# Fitting an Antibody to Bacterial Thioredoxin

This site on bacterial thioredoxin mixes an exposed tryptophan with charged side chains, glutamines and stretches of backbone. A binder must cover the nonpolar patches while replacing the hydrogen bonds that the polar groups would otherwise make with water.

Target sequence: MAIEVTNDSFQETLGANDLVLVDFWAPWCGPCKAMLPRLEELSTKVEGKAVVAKCNVDESPAPAQQYGVRSIPTLILFKKGQAVEQWVGVQEVATLEEKILSHSA

Starting antibody Fv: VH: EVQLQESGPSLVKPSQTLSLTCSVTGDSIKYVFYNWIRKFPGNKLEYMGYIFRKGNTLYNPSLESRISITRDTSKNQYYLQLNSVTTEDTATYFCARESMIGEEDYWGQGTTLTVSS VL: QAVVTQESALTTSPGETVTLTCRSSTGAVTTLYQPNWVQEKPDHLFTGLIGGTSIRFPGVPARFSGSLIGDKAALTITGAQTEDEAIYFCALFYIQNWVFGGGTKLTVL

This is the structural model for those sequences.
């Protein structure tokens, strides 16, 4: 289950988990909505290895601002609180899973 | 069709405040990030800053003491204010929307501002 | 202060493949720099081409592709066309700011 992260919980989530994939999205963003079911599938496939999260940039703009997000959807993989991978646009589950697993060893 | 159009004065005196408007027409409810970019004589581009649809801003650090980007969502307009201008602020100013992936990127046609006595 | 460097000018011919590069003074360019490519044609006609290193914006011809090559971001035009004659800017994201390169004037003869 993809978790929601906010302005207040973003840094706590990065600090508490070794690998976190964050999807920056908004409710009015059609392509972003295509990612939501893919995030749920991915969350199941990487359970125990990474946290899959989503950040609504309308309600919680600070993380998007911090990481220079200018397009949505944008996905950033964090390892030990540091960005290590980034994707812009709708992504396939297999692509994200492969990168998450490569960082989990 | 989405269009962005810059407007404002073409001439401002040194030490004054530059104020520009970006007017957006078309489907604006999908916009999140609006940018101001300027092009100097000699073909150099400088990113000035952006504003989120909810009003948060990120500014180029070199401009942070002088810049303000604001908006009026009821008019579908974004504003640039640059204080204490000098002749080095002479440029063509563009507003731009960087799109969601799967959507088009849009730039205004630009408006040229000269700072001169 | 980070500097983004591009070739000042390149010349190619219709049908040729040409690659424009974008270098950072701070080290090797990675996807975390979020390389973007923008085309400028006469009368300040700017068109976004590539974002996120390799993602082509809608309406951008398939002959444009973005990548990382060695330590640089790259824009490759496979089968250049006469209408591709333009100035091409890259932009890289640093912690606090987007920084543009000086632009590459591409001539297609």
């Amino acid at each position: 289950m993809a978790i929601e992260v906010t302005n207040d919980s973003f840094q706590e989530t990065l600090g508490a988990n070794d690998l976190v994939l964050v999807d920056f999205w908004a409710p009015w963003c059609g392509p972003c909505k295509a990612m939501l079911p893919r995030l749920e599938e991915l969350s199941t496939k990487v359970e125990g290895k990474a946290v899959v999260a989503k950040c609504n940039v309308d309600e919680s703009p600070a993380p998007a601002q911090q990481y220079g997000v200018r397009s949505i959807p944008t996905l950033i993989l964090f390892k030990k609180g540091q960005a290590v991978e980034q994707w812009v646009g709708v992504q396939e589950v297999a692509t994200l899973e492969e990168k998450i697993l490569s960082h989990s060893a | 069709e989405v269009q962005l159009q810059e407007s404002g004065p073409s001439l401002v005196k040194p030490s004054q405040t530059l104020s520009l408007t970006c007017s957006v027409t078309g489907d604006s409810i999908k916009y999140v990030f609006y940018n101001w970019i300027r092009k100097f004589p000699g073909n150099k581009l400088e990113y000035m800053g952006y504003i989120f649809r909810k009003g948060n801003t990120l500014y180029n650090p070199s401009l942070e003491s002088r810049i303000s980007i604001t908006r009026d969502t009821s008019k579908n307009q974004y504003y640039l204010q640059l204080n204490s201008v000098t002749t080095e602020d002479t440029a063509t100013y563009f507003c731009a929307r960087e799109s969601m992936i799967g959507e088009e990127d849009y730039w205004g046609q630009g408006t040229t501002l000269t700072v001169s006595s | 202060q980070a500097v983004v460097t591009q070739e000042s000018a390149l010349t190619t011919s219709p049908g040729e493949t040409v690659t424009l590069t974008c270098r950072s003074s701070t080290g090797a360019v990675t996807t975390l720099y979020q390389p973007n490519w923008v085309q400028e044609k006469p009368d300040h006609l700017f068109t976004g081409l590539i974002g996120g290193t390799s993602i082509r914006f809608p309406g951008v011809p398939a002959r444009f592709s973005g990548s990382l090559i060695g330590d640089k971001a790259a824009l490759t035009i496979t089968g250049a066309q006469t209408e591709d004659e333009a100035i091409y800017f890259c932009a890289l994201f640093y912690i606090q700011n987007w920084v543009f390169g000086g632009g590459t004037k591409l001539t297609v003869l």

All structures and binding effects described here are computed, not measured. Numbering runs sequentially along each chain, without an antibody numbering scheme. Binder residues are labelled heavy or light, and all others belong to the target. The starting design, which has no reliably modelled binding position, serves as the first lead.

## 1. Heavy M100Y

Heavy Met100 lies in CDR-H3 and has no assignable contacts in the starting model. With tyrosine here, the antibody is predicted to bind more tightly, and this variant becomes the current lead. The ring rests against Trp28, Cys29, Pro31 and Ile72, a largely nonpolar patch that plausibly gives the loop a foothold.

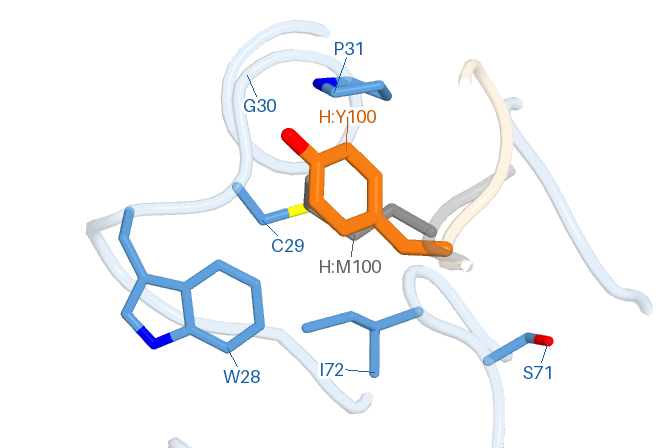
Heavy M100Y near target Trp28, Cys29, Pro31 and Ile72, with the old side chain gray, the new one orange and target residues blue. Only one of the repeated predictions is pictured each time, with dashes for its possible hydrogen bonds; some don't hold up in repeat predictions, and the text doesn't count them.

## 2. Heavy K54S and light W98Y

Heavy Lys54 in CDR-H2 lies against Asp58 and hydrogen-bonds to its backbone, while light Trp98 in CDR-L3 contacts Arg70. Predicted affinity decreases sharply, and the pair is discarded. The model no longer settles on a binding position. Losing a long, positive side chain beside an aspartate may be responsible, but the two mutations are not separated.

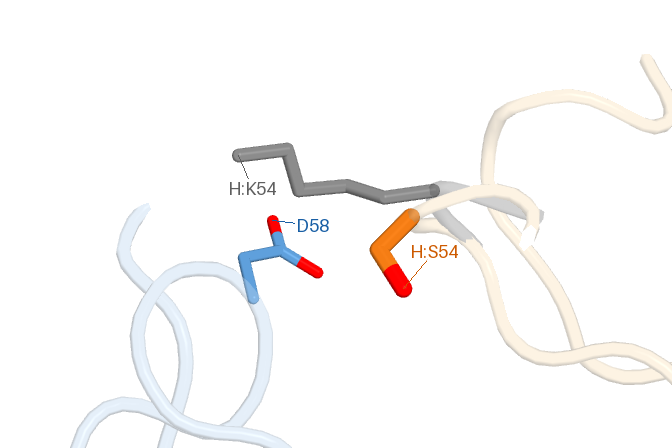
Heavy K54S beside target Asp58.

## 3. Heavy Y100M and light Q34I

This variant restores methionine in place of heavy Tyr100, which covers the Trp28 patch. It also replaces light Gln34 in CDR-L1, which touches Gln86 and hydrogen-bonds to the Tyr67 backbone. The pair is predicted to be tolerated, with no clear gain, so the current lead stands.

Heavy Met100 contacts Trp28, Val57, Arg70 and Ile72, forming a backbone-to-backbone hydrogen bond with the last. Light Ile34 meets Gly68 and Gln86. Tyrosine thus seems dispensable in this setting, although the mutations could offset each other.

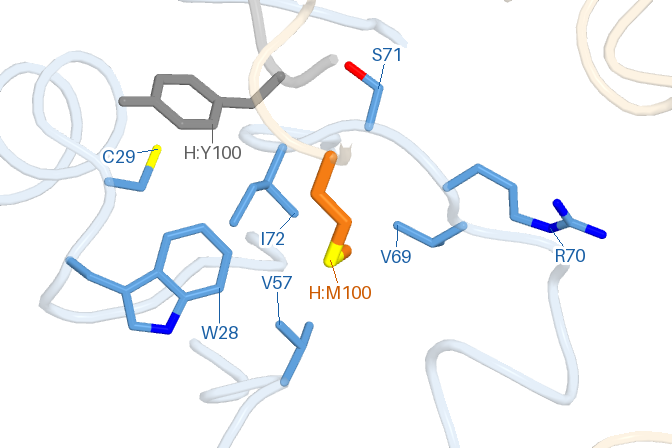
Heavy Y100M among target Trp28, Val57, Arg70 and Ile72.

## 4. Heavy F52Y and light W98Y

Heavy Phe52 in CDR-H2 rests on the helix residues Ala64 and Gln65, and light Trp98 lies along Arg70. This variant is predicted to bind better, and both mutations are carried forward.

Heavy Tyr52 hydrogen-bonds to Asp58, something phenylalanine's side chain cannot do, while light Tyr98 keeps the Arg70 contact. The new bond is a plausible but unisolated cause. The result also shifts suspicion for variant 2 toward heavy K54S.

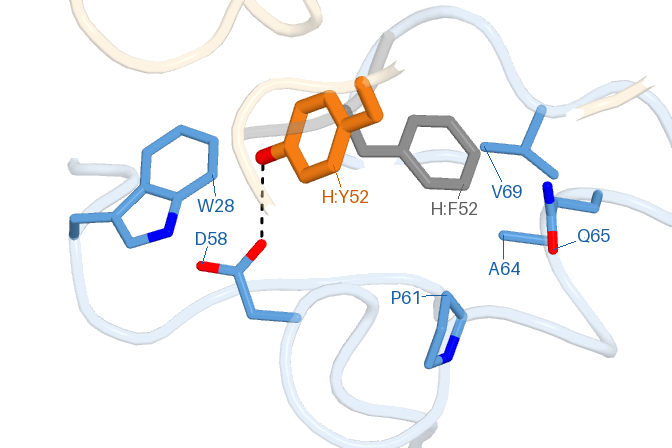
Heavy F52Y with target Trp28, Asp58, Ala64 and Gln65.

## 5. Heavy N56L and light I55M

Heavy Asn56 in CDR-H2 touches Pro61, and light Ile55 in CDR-L2 grazes Val88. Predicted affinity hardly moves, and neither mutation is kept. Heavy Leu56 reaches Gln65 as well as Pro61, and light Met55 sits more fully on Val88, yet the added contact brings no evident benefit.

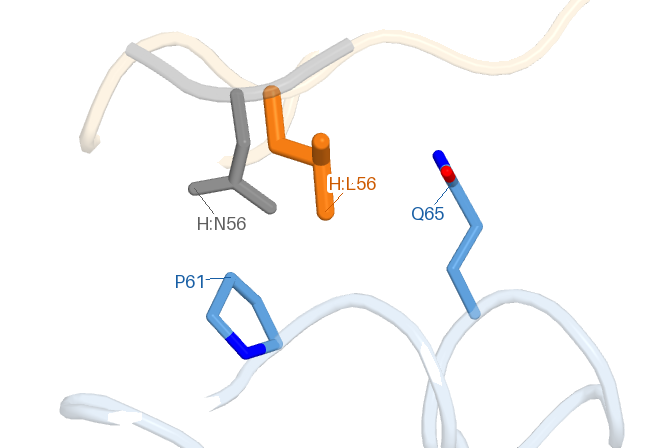
Heavy N56L beside target Pro61 and Gln65.

## 6. Heavy N56Y and light F93Q

Heavy Asn56, next to Pro61, now changes together with light Phe93 in CDR-L3, which covers Gln66, Tyr67 and Gly68. The combination is predicted to boost binding and becomes the current lead.

Heavy Tyr56 spans Pro61 and Gln65, while light Gln93 only brushes Gly68, Arg70 and Gln86. Elsewhere, heavy Phe33 reaches Ile72, heavy Leu58 meets Gly68, and heavy Tyr50 hydrogen-bonds to the Val69 backbone, although light Gln34 loses its Tyr67 bond. Since leucine at heavy 56 reached the same partners without benefit, the gain may come from this wider resettling.

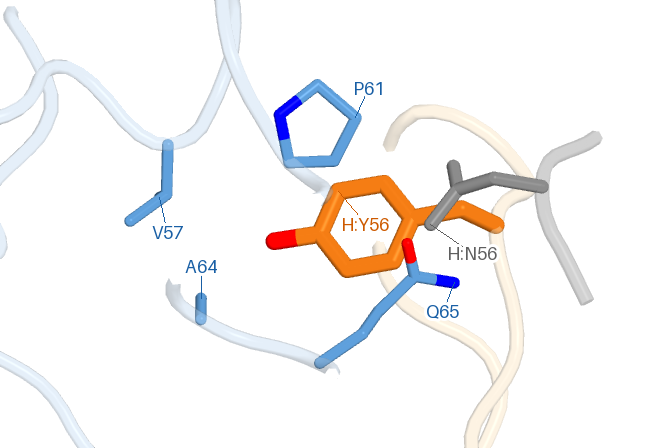
Heavy N56Y with target Val57, Pro61, Ala64 and Gln65.

## 7. Heavy F33Y and light Q34H

Heavy Phe33 in CDR-H1 lies across Arg70, Ser71 and Ile72, and light Gln34 touches Gln86 and Val88. The variant is predicted to bind far more weakly and is set aside.

Heavy Tyr33 retains only Arg70, and light His34 hydrogen-bonds to Gln86. Three contacts gained in variant 6 disappear, those of heavy Tyr50 with Val69, heavy Tyr56 with Gln65 and heavy Leu58 with Gly68. Either mutation could be disturbing the fit.

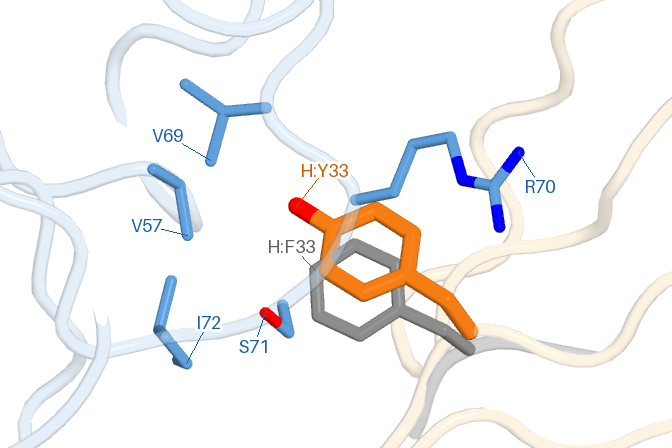
Heavy F33Y against target Arg70, Ser71 and Ile72.

## 8. Heavy F33Y

Here heavy Phe33, on the loop from Arg70 to Ile72, is mutated alone. The change is predicted to be damaging, though less so than the preceding pair, and phenylalanine stays.

Tyrosine again loses Ser71 and Ile72. Hydrogen bonds from light Tyr98 to Arg70 and from the light Leu32 backbone to Gln86 also vanish. The hydroxyl probably fits poorly in this space, and light Q34H likely added to the earlier penalty.

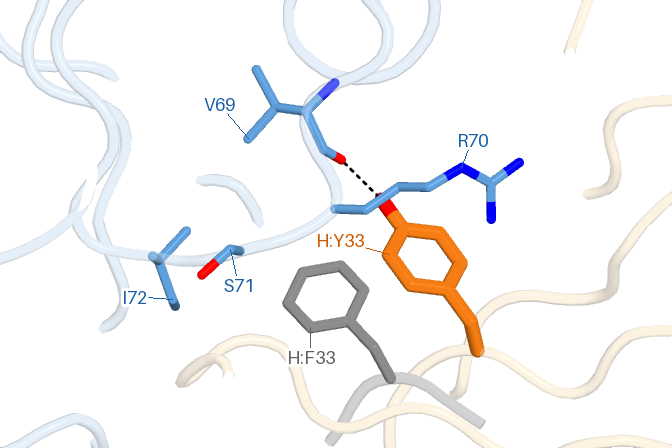
Heavy F33Y with target Val69, Arg70, Ser71 and Ile72.

## 9. Heavy Y52H

In the current lead, heavy Tyr52 contacts Trp28, Val57 and Asp58 and hydrogen-bonds to both Trp28 and Asp58. Histidine is predicted to diminish binding greatly and is not retained. It merely skims Val57 and Asp58, and heavy Phe33 loses Ile72. The smaller, more polar ring probably buries too little surface and cannot reach tyrosine's bonding partners.

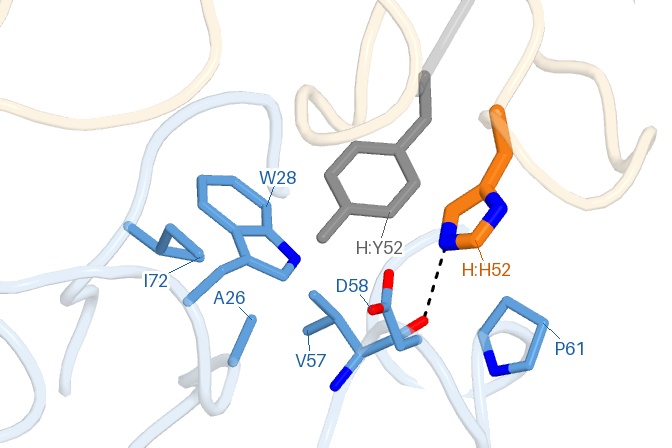
Heavy Y52H near target Trp28, Val57 and Asp58.

## 10. Heavy R53D and light L32S

Heavy Arg53 in CDR-H2 rests on Trp28 and forms a salt bridge with Asp58. Light Leu32 in CDR-L1 covers Ala83, Val84 and Glu85 on a target strand, and its backbone bonds to Gln86. This variant is predicted to bind much worse, leaving the current lead in place.

Heavy Asp53 makes no lasting contact, and light Ser32 touches only Gln86. The antibody shifts, gaining contacts with Trp28 and Arg70 but drawing heavy Phe33 off Ser71 and Ile72. Charge reversal near Asp58 and lost nonpolar cover could both contribute.

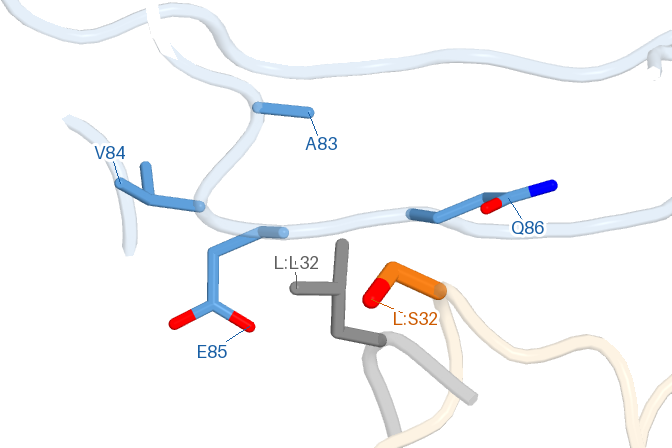
Light L32S along target Ala83, Val84, Glu85 and Gln86.

## 11. Light Y98A

Light Tyr98 lies against Arg70 and hydrogen-bonds to it. Alanine is predicted to be tolerated but offers no advantage, so tyrosine remains. Light Ala98 still touches Arg70, although the hydrogen bond is gone, as is the salt bridge from heavy Glu98. These links may be worth little overall, perhaps because water can replace them.

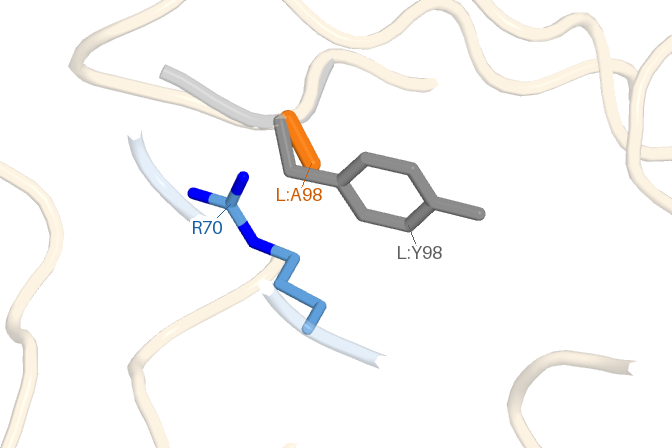
Light Y98A beside target Arg70.

## 12. Heavy L58F

Heavy Leu58 in CDR-H2 sits against Gln65 and Gly68. With phenylalanine, predicted affinity decreases, and leucine is kept. The ring finds no steady partner, while heavy Phe33 loses Ile72 and heavy Tyr52 loses its packing on Asp58. New hydrogen bonds to Arg70 and Gly68 do not compensate, suggesting that the rigid ring suits this spot less well than leucine.

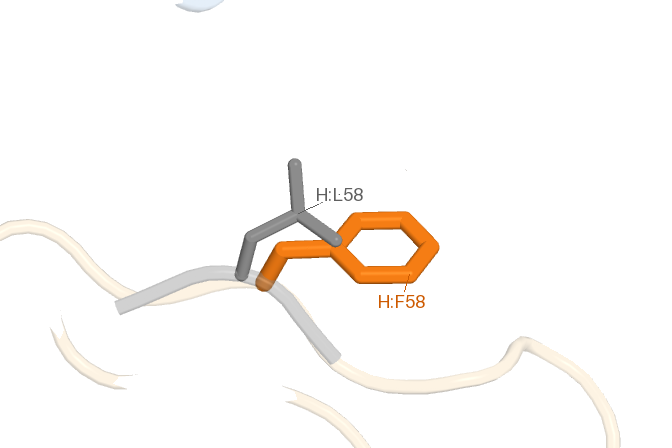
Heavy L58F, with the old binder overlaid on the new pose and no target residue near enough to draw.

## 13. Heavy Y52W

Heavy Tyr52, with its bonds to Trp28 and Asp58, is replaced by a larger aromatic residue. The variant is predicted to bind about as well as the current lead, which is retained.

Heavy Trp52 lies on Pro61 and Gln65 instead, while heavy Tyr56 loses Gln65. Light Thr31 and light Gln93 gain hydrogen bonds to the target backbone. Unlike histidine, tryptophan may offer enough alternative packing to make up for the lost bonds.

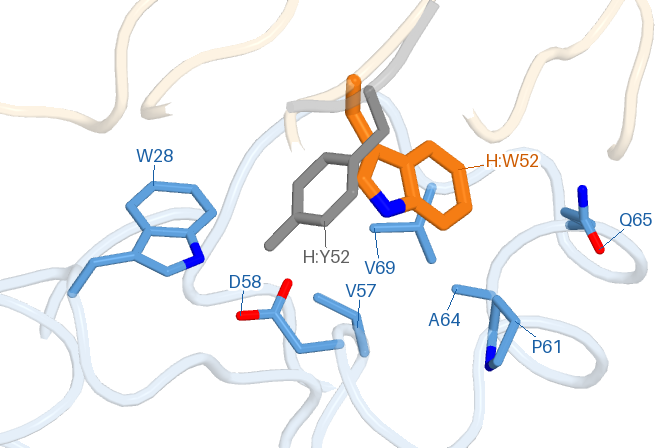
Heavy Y52W with target Trp28, Asp58, Pro61 and Gln65.

## 14. Light Q96K

Light Gln96 in CDR-L3 makes only glancing contact with Gln66. Lysine is predicted to be advantageous and is carried forward. It settles against Gln66, and light Gln93 gains a hydrogen bond to the Gly68 backbone, while light Leu32 loses its bond to Gln86. No salt bridge appears, so the longer side chain may help through packing.

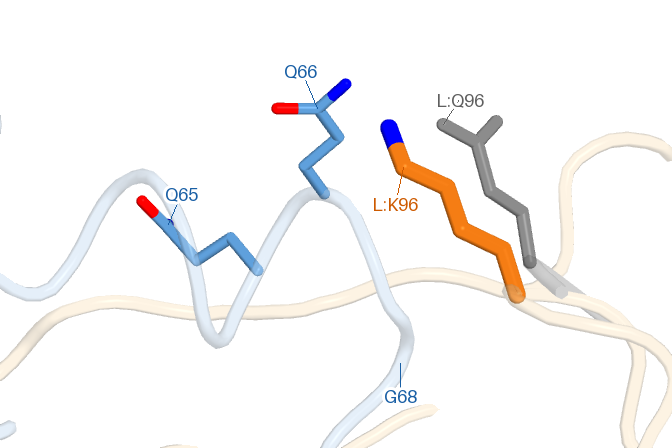
Light Q96K near target Gln65, Gln66 and Gly68.

## 15. Heavy N35T and heavy E98K

Heavy Asn35 in CDR-H1 lightly touches Arg70, and heavy Glu98 in CDR-H3 forms a salt bridge with it. Predicted affinity decreases steeply, and both mutations are dropped.

Heavy Thr35 has no stable contact, and heavy Lys98 places a positive charge close to Arg70. Because variant 11 lost the salt bridge harmlessly, repulsion is the likelier explanation, though heavy N35T may share the cost.

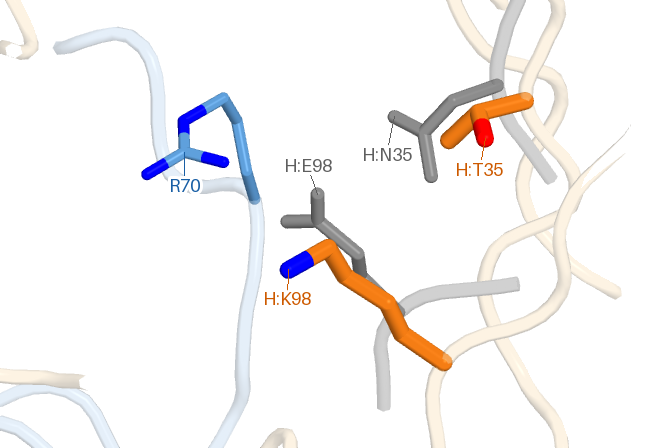
Heavy E98K and heavy N35T around target Arg70.

## What the target asks of a binder

The best design is variant 14, carrying heavy F52Y, N56Y and M100Y with light F93Q, Q96K and W98Y. It has a confidently modelled interface and is predicted to bind far more tightly than the start.

Final sequence: VH: EVQLQESGPSLVKPSQTLSLTCSVTGDSIKYVFYNWIRKFPGNKLEYMGYIYRKGYTLYNPSLESRISITRDTSKNQYYLQLNSVTTEDTATYFCARESYIGEEDYWGQGTTLTVSS VL: QAVVTQESALTTSPGETVTLTCRSSTGAVTTLYQPNWVQEKPDHLFTGLIGGTSIRFPGVPARFSGSLIGDKAALTITGAQTEDEAIYFCALQYIKNYVFGGGTKLTVL

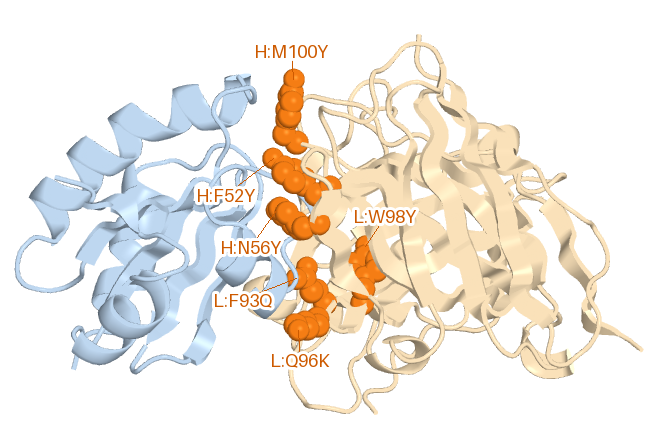
The final complex, with the target pale blue, the binder pale orange and side chains that differ from the start as orange spheres.

Around Trp28 and Asp58, the predictions favor a large aromatic residue at heavy 52, tyrosine or tryptophan, followed by positive side chains at heavy 53 and 54. Tyrosine at heavy 100 covers Trp28, though methionine can serve in some settings. The Arg70 loop suits phenylalanine at heavy 33 and glutamate at heavy 98, whereas light 98 can be large or small.

Along the stretch from Pro61 to Gly68, the favored set is tyrosine at heavy 56, leucine at heavy 58, glutamine at light 93 and lysine at light 96. Leucine at light 32 covers the strand around Val84.

The predictions argue against tyrosine at heavy 33, histidine at heavy 52 and phenylalanine at heavy 58. With less certainty, since the evidence comes from paired mutations, they also disfavor serine at heavy 54 or light 32, histidine at light 34, and like charges facing Asp58 or Arg70.